# Redesigning an antibody against a four helix bundle protein

The target is a four helix bundle protein from Candidatus Amesbacteria.

Target sequence: MNKKVFTNQLLRSTTSIGANFEEATESQTGKDVIYKLSVVKKEAKENLYWLDLISEAFPVLKVNCATLLQENVELIRIFASIISKKKANLNY

Starting antibody, numbered sequentially along each chain: VH: EVQLVESGGGLVQPGGSLRLSCAASGFKIFYYDIHWVRQAPGKGLEWVASIEPVVGEKSYADSVKGRFTISADTSKNTAYLQMNSLRAEDTAVYYCARLFYGGNSDYYGDGFDYWGQGTLVTVSS VL: DIQMTQSPSSLSASVGDRVTITCRASQSIRNYLAWYQQKPGKAPKLLIYSASSLQSGVPSRFSGSRSGTDFTLTISSLQPEDFATYYCQQLYSDPFTFGQGTKVEIK

Folding the sequences together gives this model.
């Protein structure tokens, strides 16, 4: 069923963001930090994909999805900023 | 139904300019990376440029840096490629494509899952 | 920039043949490699992502594998609709370069 499939994908994606962010903070090199934060950023962007699909498929959830979409956008921008600063420090 | 439609191709003289459009439907381009890929007649695929609208980051192939500008207008759900100082070697079919983010990938995007039909740009004197 | 060296540039094969196409990356791209099929006059179609994951709707006779910086697309039993040009693309870092393509022709 579409609702169950979408909900399961969103839950998996959100859980993965937290775990991969924690792994990135434990990295030993600046290039490794950049790499792992890029993974976290990608997972936050995957959340945008699923939330956009859910909001189009289930209009009753559109308001709740809009809130979560905005939160994910803010996270992506934070991750992008951190990655950019790390690259600048490594003369990337 | 996800769809990308390119437009704006045509015949132009060397040194001229064109603006290509990539109109998206069935998804919001703000949440996706949009890429331009070109293919010269009888030749292979060449990546040209990308834009990540969420953060506003843009990237270009060396062959087009300083001459091409990618942009997005999220209110029109459309990406653009402004092509200036055109050369004969820019003659190609120009495709726009969406970067796919799948659940099985551990890292960066998975590939271009939707492409437009392409628009032909011919640069000839 | 990461160069993608694709081989062979063309091949001739018969229906039912096993076909293997190789891409080599000039540096590590981990598993960020995609394979595309393109028929004349059409846009490319995604076959394989993340080096070995099959895109939805793509027949199981297509498979991808990785050994270090060498990537392989395999068609286990070539079908008439598989005569096309195939491209690899790295998606590890910009510029997101393609291989030069492999044209698969009927023998």
């Amino acid at each position: 069923m579409n609702k169950k499939v979408f909900t399961n994908q969103l839950l998996r994606s959100t859980t993965s963001i937290g775990a991969n962010f924690e792994e990135a903070t434990e990295s030993q090199t600046g290039k490794d930090v950049i790499y792992k934060l890029s993974v976290v950023k990608k997972e936050a962007k995957e959340n945008l994909y699923w939330l956009d699909l859910i909001s189009e498929a289930f209009p009753v959830l559109k308001v709740n999805c809009a809130t979560l979409l905005q939160e994910n956008v803010e996270l992506i921008r934070i991750f992008a900023s951190i990655i950019s600063k790390k690259k600048a420090n490594l003369n990337y | 139904e996800v769809q990308l439609v390119e437009s704006g191709g045509g015949l132009v003289q060397p040194g001229g300019s064109l603006r290509l459009s990539c109109a998206a439907s069935g998804f919001k381009i703000f949440y996706y990376d949009i890429h331009w890929v070109r293919q010269a007649p009888g030749k292979g695929l060449e990546w040209v440029a990308s834009i990540e609208p969420v953060v506003g980051e843009k990237s270009y192939a060396d062959s087009v840096k300083g001459r091409f500008t990618i942009s997005a207008d999220t209110s029109k759900n459309t990406a653009y490629l402004q092509m200036n100082s055109l050369r004969a070697e820019d003659t190609a079919v120009y495709y726009c494509a969406r970067l796919f983010y799948g659940g099985n990938s551990d890292y960066y995007g998975d590939g271009f899952d939707y492409w437009g039909q392409g628009t032909l740009v011919t640069v000839s004197s | 920039d990461i160069q993608m060296t694709q081989s062979p540039s063309s091949l001739s094969a018969s229906v039912g043949d096993r076909v293997t196409i190789t891409c080599r990356a000039s540096q590590s791209i981990r598993n960020y490699l995609a394979w595309y099929q393109q028929k004349p006059g059409k846009a490319p179609k995604l076959l394989i992502y993340s080096a070995s994951s099959l895109q939805s709707g793509v027949p199981s006779r297509f498979s991808g594998s990785r050994s270090g910086t060498d990537f392989t697309l395999t068609i286990s039993s070539l079908q008439p609709e598989d005569f096309a040009t195939y491209y690899c693309q790295q998606l590890y870092s910009d510029p997101f370069t393609f291989g030069q393509g492999t044209k698969v022709e009927i023998k």

All structures here are predictions, and effects on binding are inferred from their interface scores rather than measured.

## Step 1: VH Y108A + VL R30Y

The modelled interaction is about as strong as before, so the starting design remains the parent sequence. VL Tyr30 packs on target Tyr35 but lacks the arginine's hydrogen bond to it. The pose shifts, and VH Ala108 sits closer against target Lys42 than the tyrosine did.

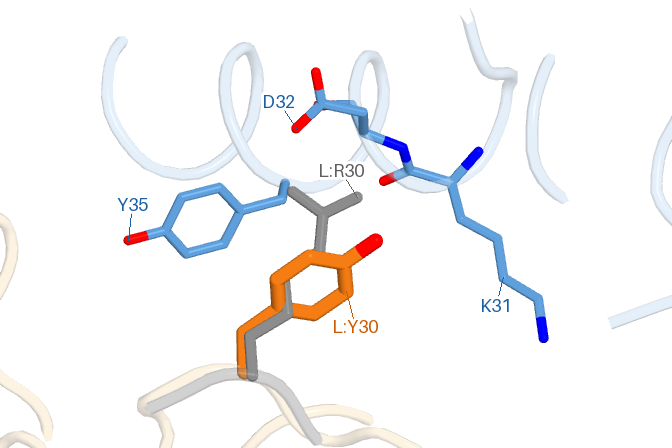
VL R30Y near target Lys31, Asp32 and Tyr35, with the old binder overlaid on the new pose (old side chain gray, new orange, target blue). In every panel, a dashed line is a polar contact in that particular model; the text counts only contacts that most of the models share.

## Step 2: VH E52D + VL R30Y

This pair is predicted to diminish binding and is dropped. VH Asp52 keeps the salt bridges to target Lys41 and Lys45, but the shorter side chain stops packing on Lys45 as the pose shifts. VL Tyr30 again lacks the hydrogen bond to target Tyr35.

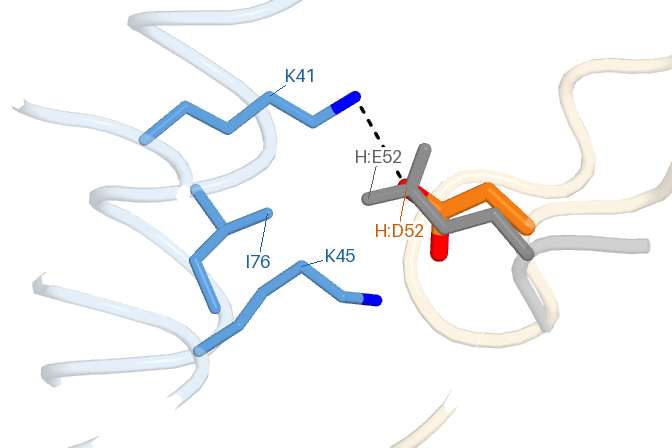
VH E52D with target Lys41, Lys45 and Ile76.

## Step 3: VH Y32S + E57P + Y107F

The variant is inferior by the score and is discarded. In the parent sequence, VH Tyr32 rests on target Tyr49, VH Tyr107 on target Tyr35, and VH Glu57 grazes target Lys41. The variant cannot be placed reliably, so the cause stays unclear.

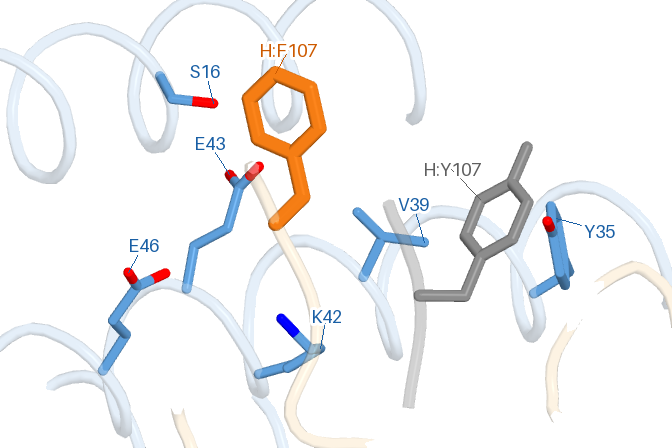
VH Y107F overlaid on the earlier pose, near target Tyr35, Val39 and Lys42.

## Step 4: VH K28R + G103S + Y107W

The modelled interaction gets weaker, and nothing is kept. VH Arg28 adds a salt bridge to target Asp52 alongside the one to Glu56. In CDR-H3, however, VH Ser103 loses glycine's backbone hydrogen bond to target Arg12, and VH Trp107 finds no lasting contact. These losses may outweigh the gain.

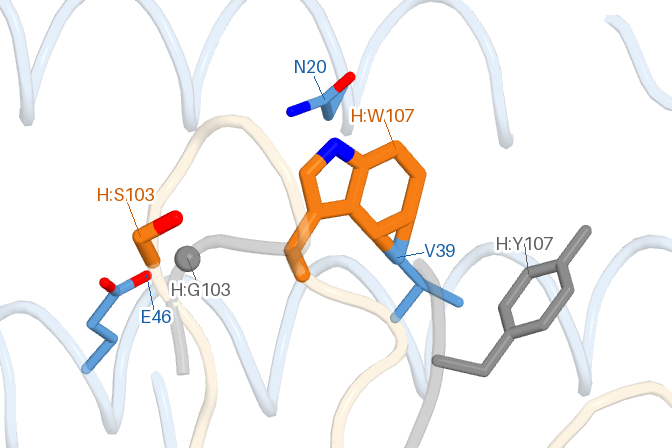
VH Y107W + G103S, overlaid on the new pose, with target Asn20, Val39 and Glu46.

## Step 5: VH Y101F + Y107S

These mutations are predicted to be harmless, though not worth keeping. VH Phe101 still packs on target Lys42 and Lys45 without the hydrogen bond to Lys45, while VH Ser107 lets go of target Tyr35. A new salt bridge from VH Asp110 to target Lys42 may compensate.

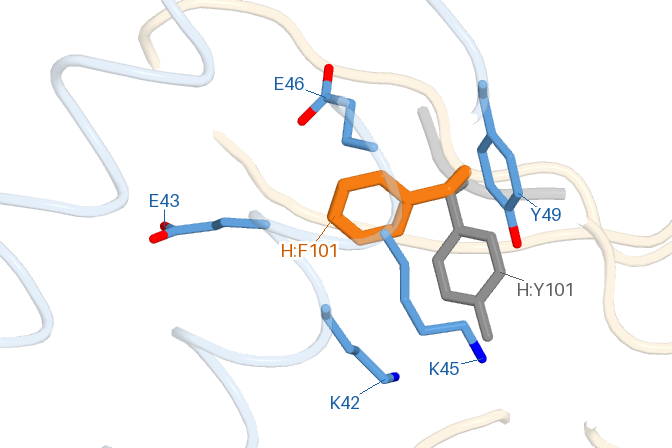
VH Y101F among target Lys42, Lys45, Glu46 and Tyr49.

## Step 6: VL R30Y + Y32D

The pair is predicted to boost binding and becomes the parent sequence. VL Tyr30 packs on target Tyr35 and hydrogen bonds to target Asp32. VL Asp32, replacing a ring that hardly reached Tyr35, packs and hydrogen bonds there. It plausibly supplies the bond that R30Y gave up in steps 1 and 2.

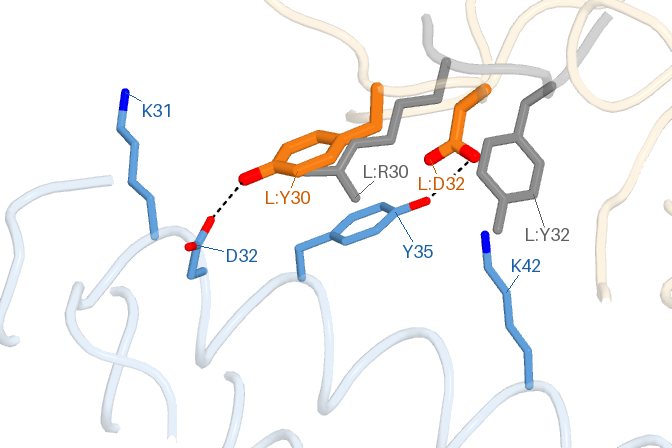
VL R30Y + Y32D with target Lys31, Asp32, Tyr35 and Lys42.

## Step 7: VH K28N + VL D32Y

Predicted binding falls, so both mutations are rejected. Neutral VH Asn28 cannot form the lysine's salt bridges to target Asp52 and Glu56. The restored VL Tyr32 leaves target Tyr35 for Lys42, and VL Tyr30 loses its hydrogen bond to target Asp32. Either mutation could be responsible.

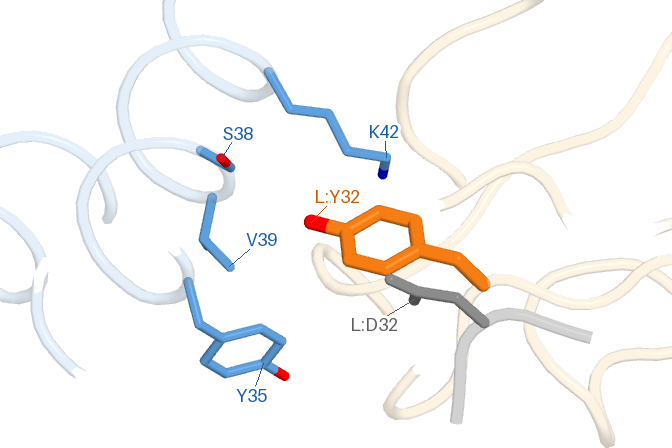
VL D32Y near target Tyr35, Ser38, Val39 and Lys42.

## Step 8: VH S105N + VL Y92I

The score hardly moves, and the parent sequence stands. VL Ile92 packs on target Tyr35 as tyrosine did, suggesting that a ring is optional here. VH Asn105 gives up serine's contact with target Arg12, and VL Asp32 loses its hydrogen bond to target Tyr35.

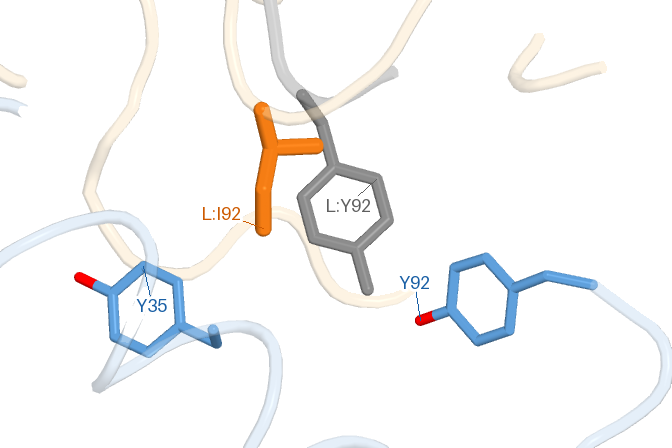
VL Y92I beside target Tyr35 and the target's own Tyr92.

## Step 9: VH V54I + F100M + Y108A

This trio is neutral in the prediction and is set aside. VH Ile54 repeats valine's packing on target Ile76 and backbone hydrogen bond to Arg77. Neither residue at VH position 100 holds a target contact. VH Ala108 trades the tyrosine's contacts with target Glu43 and Glu46 for packing on Lys42.

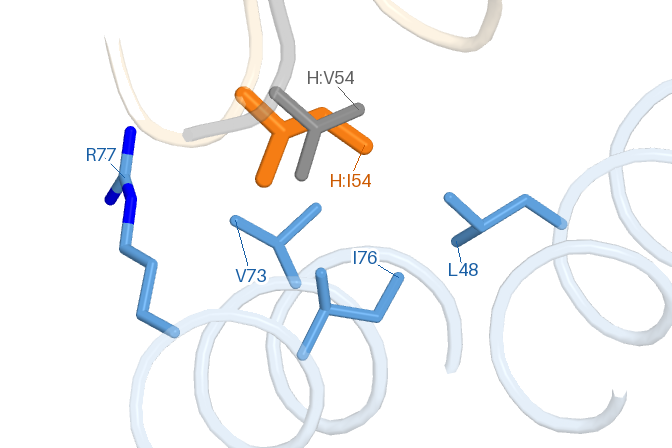
VH V54I with target Leu48, Val73, Ile76 and Arg77.

## Step 10: VH F30M + VL D32N

The combination is predicted to be harmful and is abandoned. VL Asn32 preserves both interactions with target Tyr35. VH Met30 brushes target Lys45 and Leu48, whereas phenylalanine brushed Val73 and Arg77. Nearby, VH Glu52 loses its salt bridge to target Lys41 and VH Val54 its bond to Arg77, which may explain the decline.

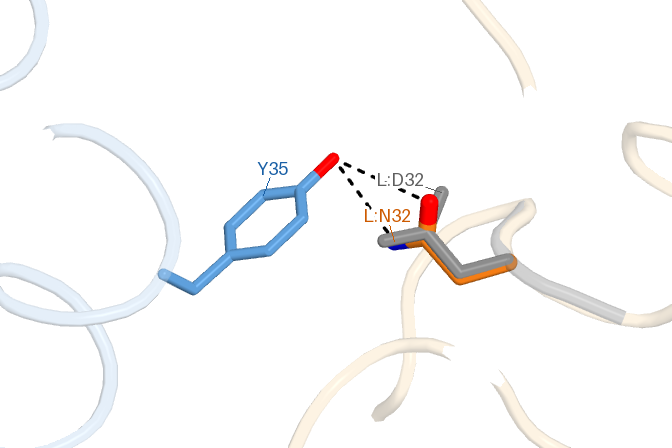
VL D32N, overlaid on the new pose, beside target Tyr35.

## Step 11: VH S105E + Y108H + VL Y92M

Modelled binding stays level, leaving the parent sequence in place. VH Glu105 packs on target Arg12 as serine did, forming no salt bridge. VH His108 keeps tyrosine's hydrogen bond to target Glu46 and adds one to Arg12. VL Met92 takes over the packing on target Tyr35.

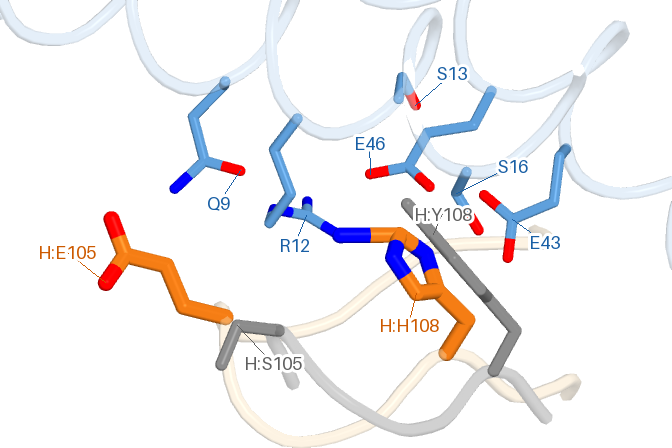
VH Y108H + S105E near target Arg12, Glu43 and Glu46.

## Step 12: VH E52I + V55H

The modelled interaction gets much weaker, and the pair is dropped. Isoleucine cannot replace VH Glu52's salt bridges to target Lys41 and Lys45, and histidine is bulkier and more polar than the valine on target Ala80. Both are plausible causes, but no dependable pose emerges to test them.

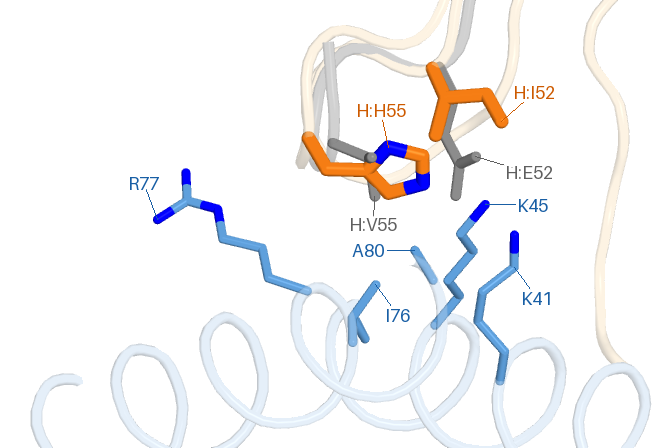
VH V55H + E52I with target Lys41, Lys45, Arg77 and Ala80.

## Step 13: VH Y32F + Y101F + Y108A

This variant is superior by the score and takes over as the parent sequence. VH Phe32 packs on target Tyr49, which the tyrosine had only grazed. VH Phe101 extends its contacts from target Lys42 to Lys45, Glu46 and Tyr49. VH Ala108 leaves target Glu43 and Glu46 to nestle against Tyr35, Ser38 and Val39, with a backbone hydrogen bond to Tyr35. Y101F and Y108A brought no gain in earlier combinations, so the closer fit may depend on their context.

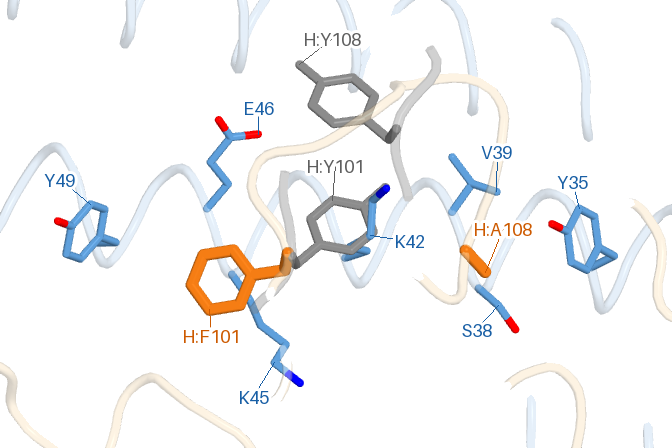
VH Y108A + Y101F, overlaid on the new pose, with target Tyr35, Val39, Lys45 and Tyr49.

## Step 14: VH E52D + VL Y30W

The mutations are predicted to be harmless but unhelpful, and are not kept. VH Asp52 retains both salt bridges and, this time, the packing on target Lys45. VL Trp30 preserves tyrosine's contacts and adds packing on target Asp32. The pose shifts, with gains and losses elsewhere that seem to cancel.

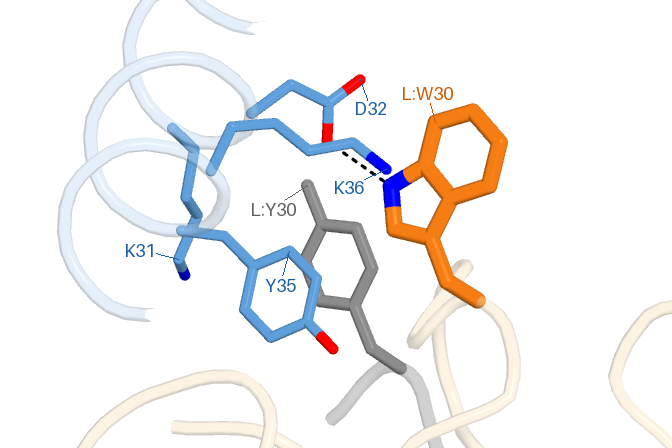
VL Y30W near target Lys31, Asp32, Tyr35 and Lys36.

## Step 15: VH K28R + F101L + G103A

Together these are predicted to diminish binding, so the parent sequence stays. VH Arg28 bridges to target Asp52 but misses Glu56. VH Leu101 loses the ring's broad packing from target Lys42 to Tyr49, and VH Ala103 loses glycine's faint contact with target Arg12. The blame cannot be divided among them.

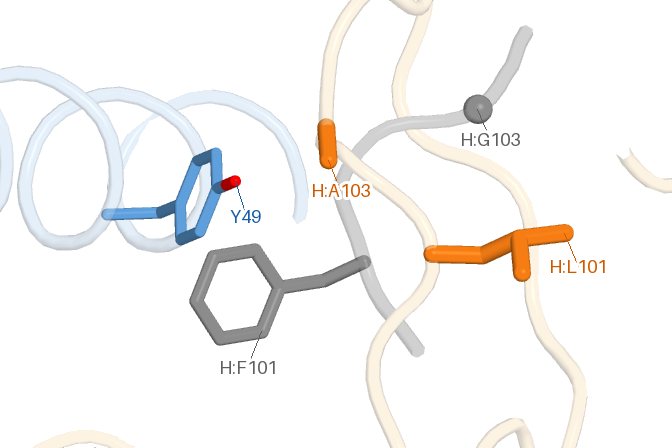
VH F101L + G103A, overlaid on the new pose, with target Tyr49.

## Step 16: VH F30Y + Y31G

The result is far inferior by the score and is rejected. VH Tyr31 had packed on target Leu48 and Asp52 and hydrogen bonded to Asp52, whereas glycine scarcely reaches the surface. VH Tyr30 picks up the Leu48 contact and the hydrogen bond, but apparently cannot replace the missing ring.

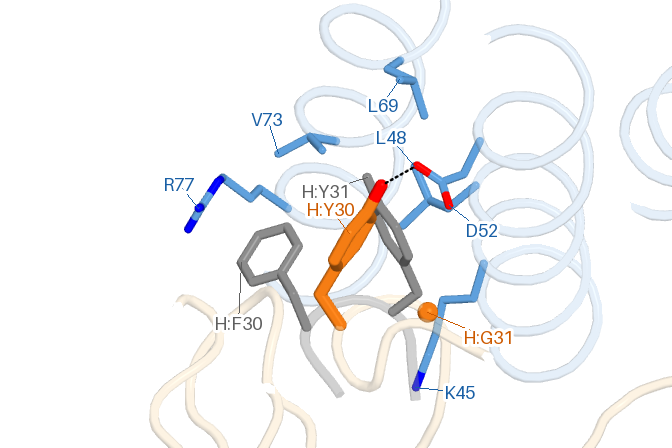
VH Y31G + F30Y near target Leu48, Asp52, Leu69 and Val73.

## Step 17: VH F100M + Y107S

The modelled interaction gets stronger, and both mutations join the parent sequence. VH Met100, like phenylalanine, holds no target contact, and VH Ser107 keeps tyrosine's backbone hydrogen bond to target Lys42. The benefit may be indirect: VH Tyr31 gains packing on target Tyr49, and VH Val54 on Lys45 and Val73.

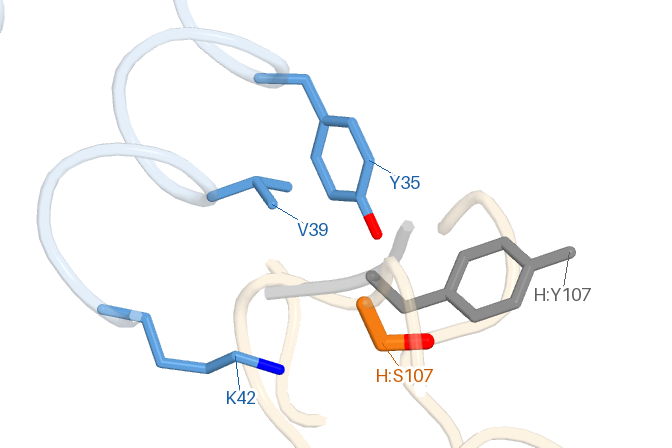
VH Y107S with target Tyr35, Val39 and Lys42.

## Step 18: VH F101L + D106E

Predicted binding is essentially unchanged, and neither mutation is adopted. VH Leu101 keeps target Tyr49 but loses Lys45 and Glu46. VH Glu106 escapes the aspartate's proximity to like-charged target Glu43, and that relief may offset the lost packing.

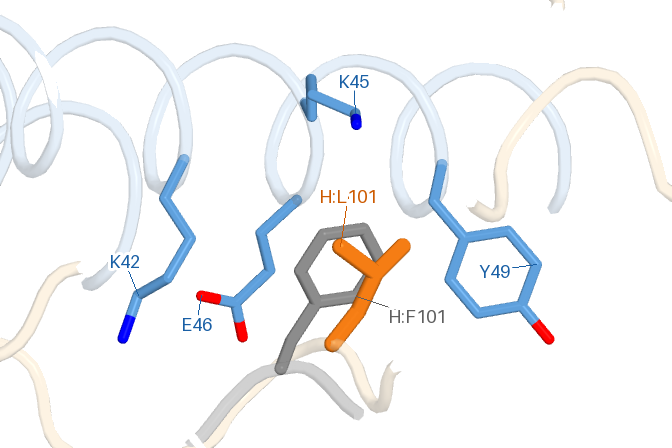
VH F101L with target Lys42, Lys45, Glu46 and Tyr49.

## What this target wants from a binder

The best design comes from step 17 and carries VH Y32F + F100M + Y101F + Y107S + Y108A and VL R30Y + Y32D. It is far superior to the start by the score, with a confidently predicted interface.

Final sequence: VH: EVQLVESGGGLVQPGGSLRLSCAASGFKIFYFDIHWVRQAPGKGLEWVASIEPVVGEKSYADSVKGRFTISADTSKNTAYLQMNSLRAEDTAVYYCARLMFGGNSDSAGDGFDYWGQGTLVTVSS VL: DIQMTQSPSSLSASVGDRVTITCRASQSIYNDLAWYQQKPGKAPKLLIYSASSLQSGVPSRFSGSRSGTDFTLTISSLQPEDFATYYCQQLYSDPFTFGQGTKVEIK

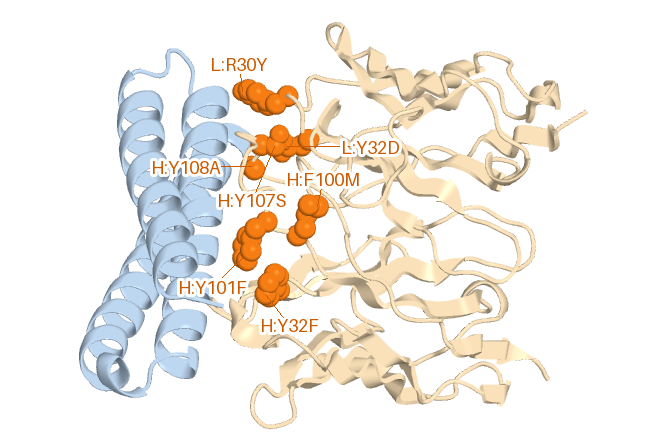
The final complex, with the target pale blue, the binder pale orange and mutated side chains as orange spheres.

The predictions favor matching the charges along the target's helices. Acidic VH residues 33, 52 and 110 meet target Lys41, Lys42 and Lys45, while VH Lys28 meets target Asp52 and Glu56.

They also favor aromatic rings at VH 31, 32 and 101 around target Leu48 and Tyr49, and compact hydrophobic residues at VH 54 and 55 against target Val73, Ile76, Arg77 and Ala80. Target Tyr35 suits a ring at VL 30, a small hydrogen bond partner at VL 32 and a hydrophobic side chain at VL 92. In CDR-H3, the favored combination has small residues at VH 103, 107 and 108, whose backbones bond to target Arg12, Lys42 and Tyr35, respectively.

Although they were only tried in combination, the changes that the predictions argue against are removing the ring at VH 31, neutralizing VH 28 or 52, and enlarging VH Gly103.